How do two helices cover a strip of greasy β-strands while also suiting the charged side chains around it? That is the problem this site on the tail completion protein poses for an 85-residue minibinder.

The target sequence: MSKRLDVLKALTAHLEGITPENGYKHNLSRRVFRGRTRFGADKMTNLPMLSILESKAPDFGMPADEENTVRLDEWILLVQGWAKDDPINPTDPVYLLAAEVEARLGMLTVLDENGSPIYPGVYRLGQKIAKLTLAQPVVRPPEEGLSDTSFFFLPIRVGIKTDLRNP

The starting binder: GEKEREIAKLQQQIARLLQWQAELAQSLKNFMVQDRDDRFAHDHNPERKRRRNERARREMEAWAAEIFADALNSLLQKLEDAENR

This is the structural model for those sequences.
Amino acid sequence: MSKRLDVLKALTAHLEGITPENGYKHNLSRRVFRGRTRFGADKMTNLPMLSILESKAPDFGMPADEENTVRLDEWILLVQGWAKDDPINPTDPVYLLAAEVEARLGMLTVLDENGSPIYPGVYRLGQKIAKLTLAQPVVRPPEEGLSDTSFFFLPIRVGIKTDLRNP
Amino acid sequence: GEKEREIAKLQQQIARLLQWQAELAQSLKNFMVQDRDDRFAHDHNPERKRRRNERARREMEAWAAEIFADALNSLLQKLEDAENR
């Protein structure tokens, strides 16, 4: 089974936890997709939604240890998000969505004062990842003929340890 | 006329899409260069640093273009169709 696909599926499920039942304003249950790169679609009806894109750039693994048995592989993912416009302030809903996405992703890495995970049930996606770093979201307003709705891009960096004895 | 207004609108949409592509590309380049600098902070060879950062920038620019390629090609086709009417 592909370890990368496992990580992408776990990340998808984690982001789908952005729901009112879990204390969020947005509901992304069944609204987080993988590999959807489309812009210019005439109609986006199931908003809000996210799409996770994988970089095609080569893996950026650090050198394995001196024994060459464990390799840290990192790749860049892009989280795209779309939210329904506010007629008066069109980008406000997308800023709010992006904030909840950032907070939800932060659960995977945040530690308390003693170095213990604040959210141990989701920390590092149950150890499927070694690290996660977020860039700043880029928010854009709707544009006639290009996007019916405001959207954001959020680059993230995901680290995976690969044990070369069991890849 | 109507044709000229349609062409101008399509040209404006293409310019806006290319702006979005450039902004995404810059965000990705900045993020990837920082990633490379952090991961290879132990490597003090300035030429290797320059080369891996140039490669990272090229790859991120290409990825941003790929993300918008279908939308750009659709607009270019519409522009060609409008010019040929």

The structures and binding effects here, however plausible, are computed rather than measured. Each step makes changes to the template, meaning the best binder so far.

Is p.Arg16Asp with p.Phe68Met a gain or a loss for binding?

Prediction: Seemingly a loss. Arg16 forms a salt bridge with target Glu143 and lies against target Leu146, whereas the short, acidic Asp16 hardly reaches that loop. Met68 keeps target Phe153 but gives up target Phe39. Either change could be responsible.

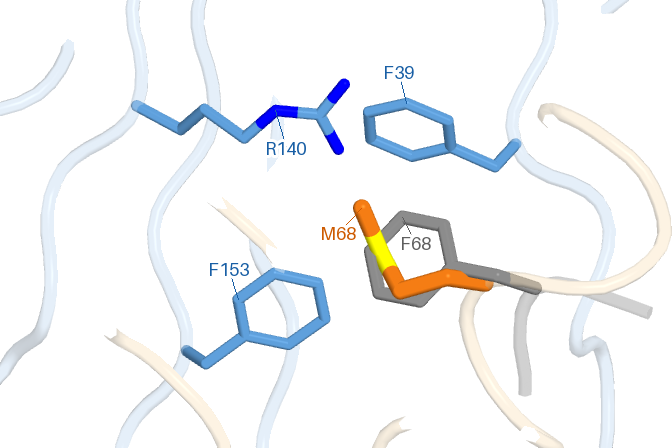
The p.Phe68Met change, old side chain in gray and new in orange, with target Phe39, Arg140 and Phe153 in blue. In every panel, a dashed line is a polar contact in that particular model; the description keeps to bonds found in a majority of the models.

If the p.Trp63Ile variant were made, would it lose grip on the target?

Prediction: Yes, its grip would loosen. Trp63, on the second helix, spreads across target Leu53, Glu54, Ser55, Ile76, Leu77 and Leu78. Isoleucine retains only Ser55, suggesting that being hydrophobic is not enough without the ring's breadth.

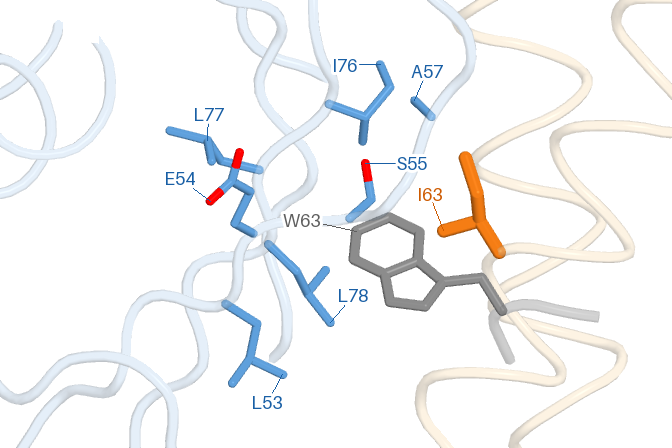
The p.Trp63Ile change beside target Leu53, Ser55, Ile76 and Leu78.

Is it true that p.Arg36Leu would impair recognition of the target?

Prediction: Not true; recognition would improve. Both side chains rest against target Phe60, so the contacts alone do not explain the gain. Leucine may simply be a better nonpolar neighbor for that ring. The change joins the template.

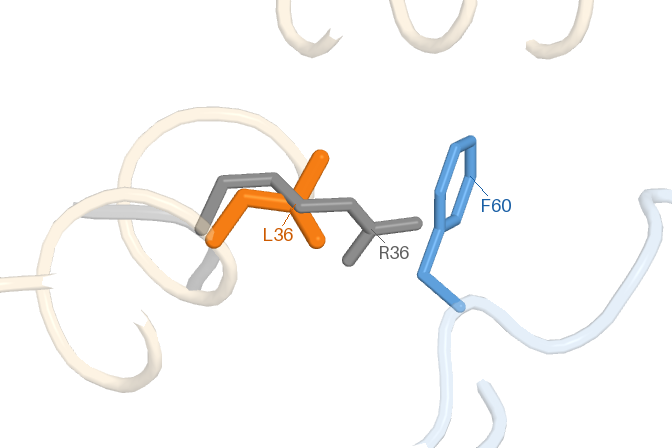
The p.Arg36Leu change beside target Phe60.

Would a variant with p.Arg16Lys and p.Asp35Gly bind less well than the template?

Prediction: No, it would bind better. Lys16 still lies along target Glu143 and Leu146, though without the salt bridge. Gly35 gives up a salt bridge to target Arg157 but also removes a negative charge near target Glu74. Relief of that repulsion may help, although neither change is tested alone. Both carry forward.

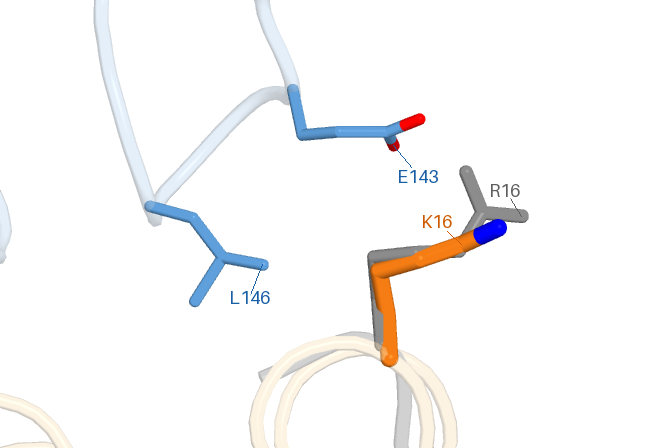
The p.Arg16Lys change beside target Glu143 and Leu146.

Does p.Ser27Trp with p.Ile67Val amount to a gain or a loss?

Prediction: Apparently a loss. Where serine only grazes the surface, Trp27 meets target Ala135, Gln136, Val138 and Pro155. Val67 keeps target Leu53, while binder Trp20 loses target Arg140. The added contact evidently guarantees nothing, and the cause of the loss is unclear.

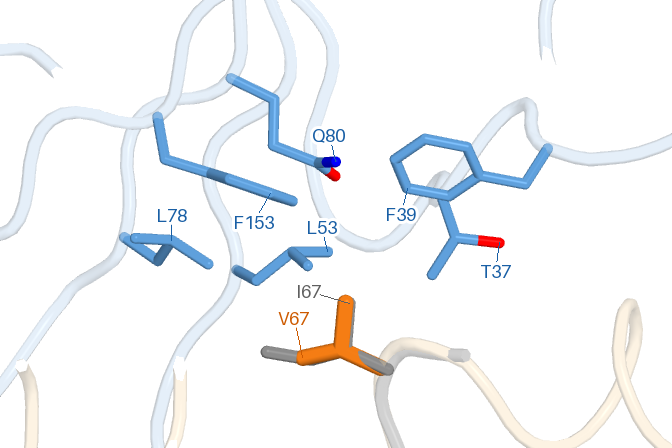
The p.Ile67Val change near target Leu53, Leu78 and Phe153.

With p.Ser27Ala and p.Met32Ala, would the binder lose grip?

Prediction: No, its grip would tighten. Ala27 has no lasting target contact, and Ala32 surrenders most of methionine's contact with target Phe60 and Ile76. Binder Arg39 now settles against target Glu74, so trimming may let neighbors fit better, but the contacts offer no firm explanation. Both alanines enter the template.

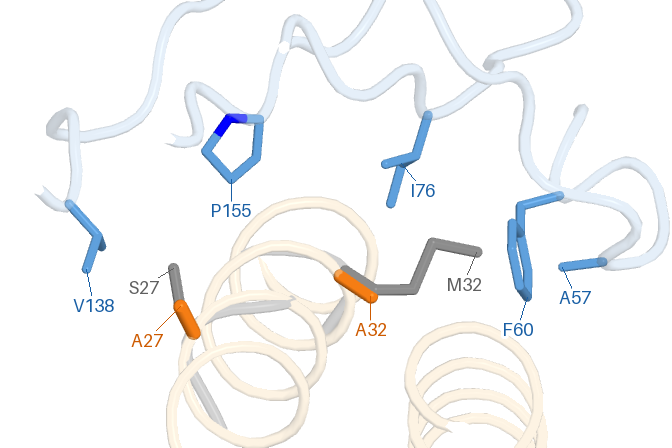
The p.Met32Ala and p.Ser27Ala changes with target Phe60, Ile76, Val138 and Pro155.

True or false: would p.Phe31Trp impair recognition?

Prediction: True, recognition would be impaired. Both rings touch target Ile76, Thr133 to Ala135 and Pro155 to Arg157, and the backbone hydrogen bond to Arg157 survives. Binder Phe40, however, loses target Met62. Perhaps the larger ring fits only by shifting the binder.

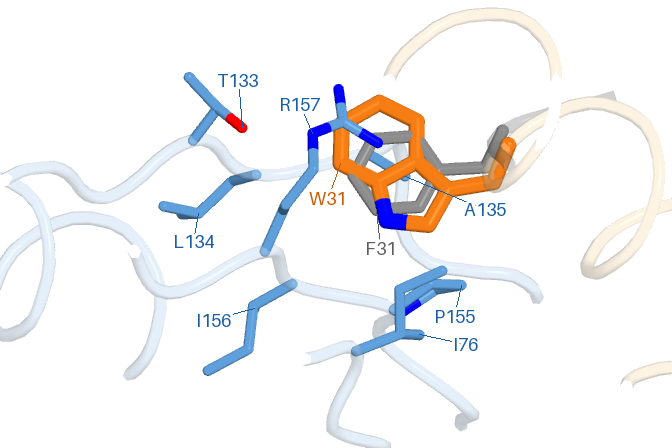
The p.Phe31Trp change among target Ile76, Ala135, Pro155 and Arg157.

Would p.Leu24Pro with p.Met60Tyr bind less well than the template?

Prediction: Yes, far less well. Leu24 touches target Leu78 and Phe153, and proline keeps only Phe153. Lacking a backbone amide hydrogen, proline probably also distorts the first helix. Tyr60 sits more closely against target Ser55 and Ile76 than methionine does, but its own effect cannot be separated.

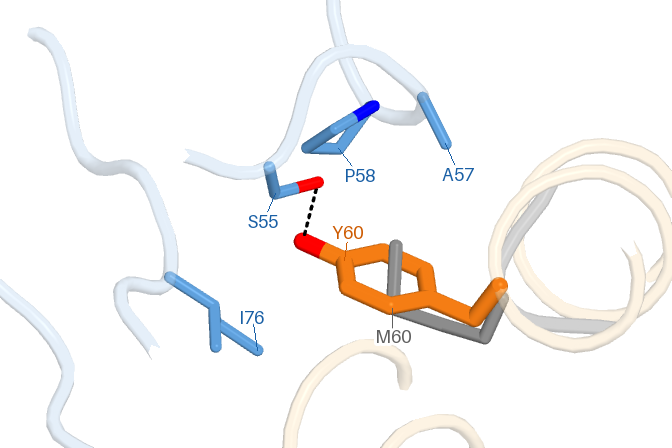
The p.Met60Tyr change near target Ser55, Ala57, Pro58 and Ile76.

Would you call p.Trp20Asp with p.Trp63Arg a gain or a loss?

Prediction: Seemingly a large loss. Asp20 gains a salt bridge to target Arg140, but abandons target Phe39, Leu146 and Phe151 and puts its charge near target Glu143. Arg63 keeps the hydrogen bond to target Glu54's backbone while leaving the hydrophobic strand residues behind. Polar contacts appear to be poor compensation for two broad rings.

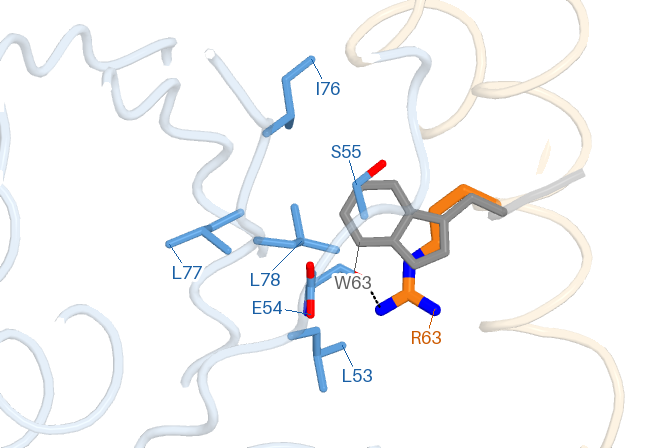
The p.Trp63Arg change beside target Leu53, Glu54, Ile76 and Leu78.

If p.Arg39His and p.Ala41His were made together, would the grip loosen?

Prediction: No, it would stay about the same. His39 remains against target Glu74 without arginine's salt bridge and trades target Met62 for Leu72. Position 41, in the binder's loop, makes no lasting target contact either way. The salt bridge looks dispensable here, and the template is unchanged.

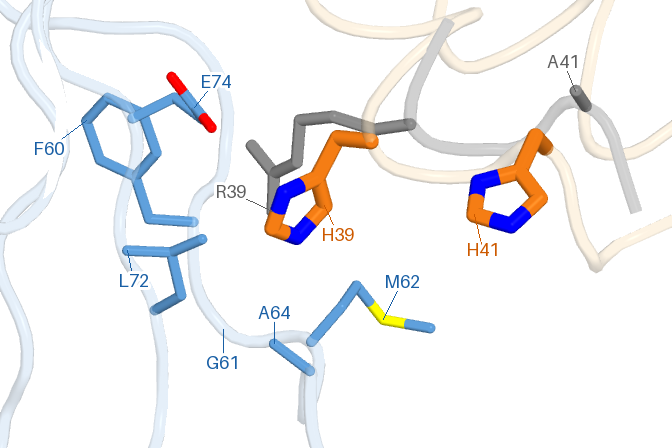
The p.Arg39His and p.Ala41His changes with target Met62, Leu72 and Glu74.

Is it true that p.Leu17Glu with p.Arg39Lys would impair recognition?

Prediction: True, recognition would suffer. Glu17 exchanges a nonpolar contact with target Leu146 for a salt bridge to target Arg38, and binder Lys9 and Gln13 both let go of target Glu144. Lys39 loses target Glu74 and only brushes target Met62. Both ends of the interface may contribute.

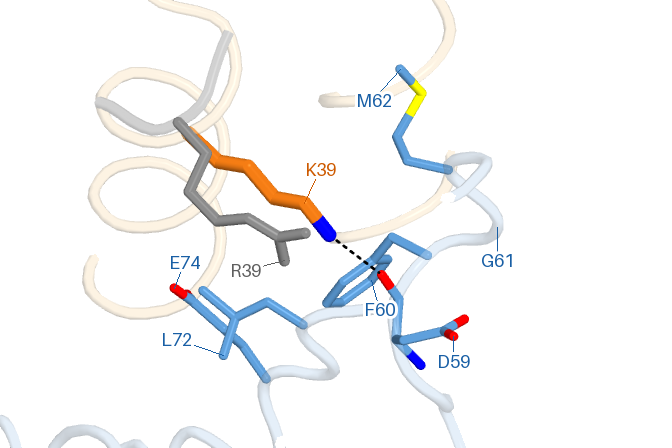
The p.Arg39Lys change near target Asp59, Met62, Leu72 and Glu74.

Would p.Leu24Arg with p.Arg39Tyr bind less well than the template?

Prediction: Yes, much less well. Arg24 still reaches target Leu78 and Phe153 and adds a hydrogen bond to target Gln80, but a charge in such greasy surroundings is probably costly. Tyr39 touches target Met62 and Leu72 and forfeits the Glu74 salt bridge. Binder Phe31, Phe68 and Ala71 also lose nonpolar contacts.

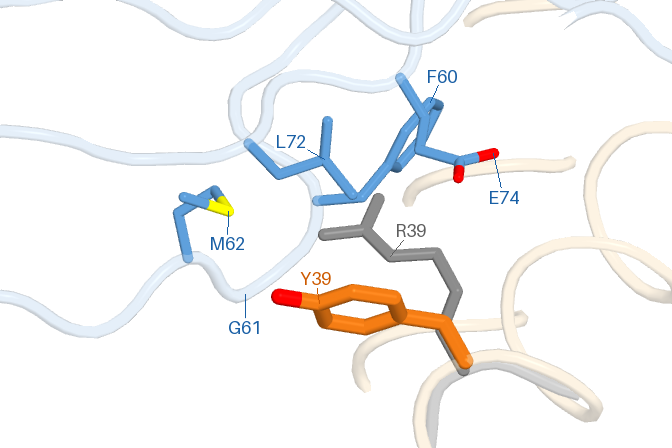
The p.Arg39Tyr change near target Met62, Leu72 and Glu74.

Is p.Phe31Thr with p.Arg55Trp a gain or a loss for binding?

Prediction: A loss, it seems. Of phenylalanine's partners, Thr31 keeps only target Pro155 and Arg157. Trp55 reaches target Ala57, Pro58 and Phe60, where arginine has no lasting contact, but this apparently cannot make up for the missing ring at 31.

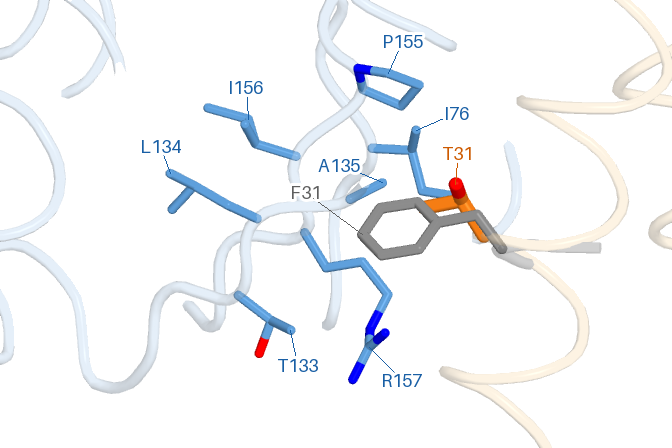
The p.Phe31Thr change among target Ile76, Ala135, Pro155 and Arg157.

Would a binder carrying p.Glu23Asp and p.Phe31Gln lose grip?

Prediction: Yes, its grip would loosen. Asp23 preserves the salt bridge to target Arg140. Gln31 touches target Ala135 and hydrogen bonds to target Arg157, but leaves most of phenylalanine's patch uncovered, making it the likelier cause.

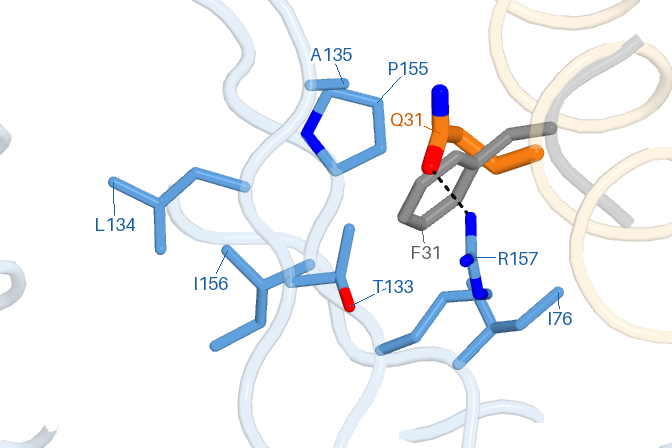
The p.Phe31Gln change among target Ile76, Ala135, Pro155 and Arg157.

True or false: would p.Arg39Trp with p.Trp63Leu impair recognition?

Prediction: True, and severely. Trp39 meets target Leu72 in place of Met62 and Glu74. Leu63, like isoleucine earlier, holds only target Ser55, and the hydrogen bond to target Glu54 disappears. This fits a need for a broad ring at 63, though both changes may matter.

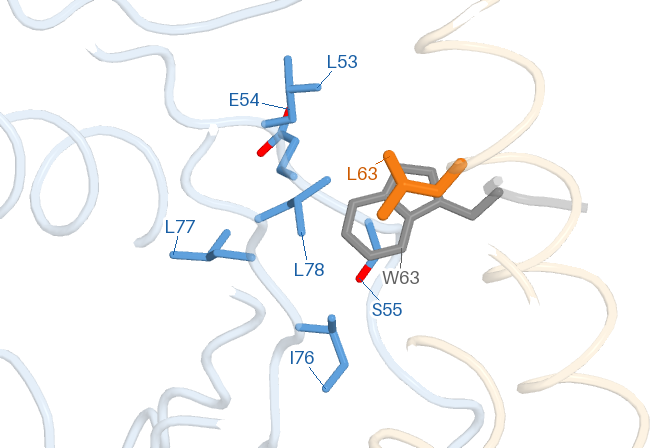
The p.Trp63Leu change beside target Leu53, Glu54, Ser55 and Leu78.

The best design carries p.Arg16Lys, p.Ser27Ala, p.Met32Ala, p.Asp35Gly and p.Arg36Leu, and is predicted to bind far better than the start.

Its sequence: GEKEREIAKLQQQIAKLLQWQAELAQALKNFAVQGLDDRFAHDHNPERKRRRNERARREMEAWAAEIFADALNSLLQKLEDAENR

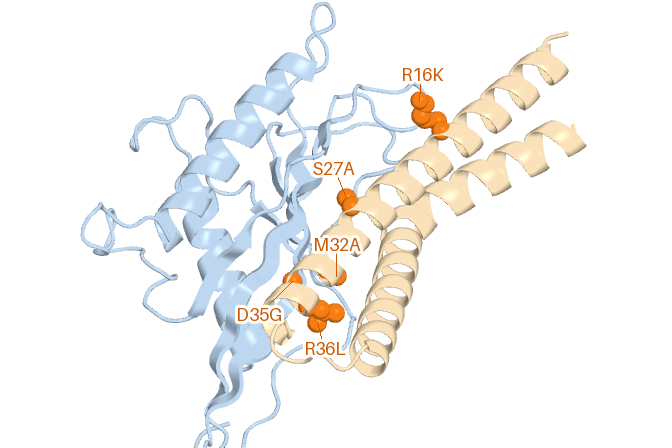
The final complex, with the target in pale blue, the binder in pale orange and side chains that differ from the start as orange spheres.

What does this target want? The predictions favor a binder built on three aromatic anchors: Trp20 against target Phe39, Leu146 and Phe151; Phe31 among target Ile76, Ala135 and Pro155; and Trp63 across target Leu53, Ile76 and Leu78. Binder Leu17, Leu24 and Phe68 extend this nonpolar face, while Lys9, Glu23 and Glu66 pair with target Glu144, Arg140 and Lys56, respectively.

Around that core, they favor leucine at binder position 36 and, as pairs, lysine at 16 with glycine at 35, and alanines at 27 and 32. Position 39 appears to accept arginine or histidine. They argue against an aliphatic residue at 63 or a larger ring at 31. On the less direct evidence of paired changes, they also discourage polar residues at 31, acids at 16, 17 or 20, and proline or arginine at 24.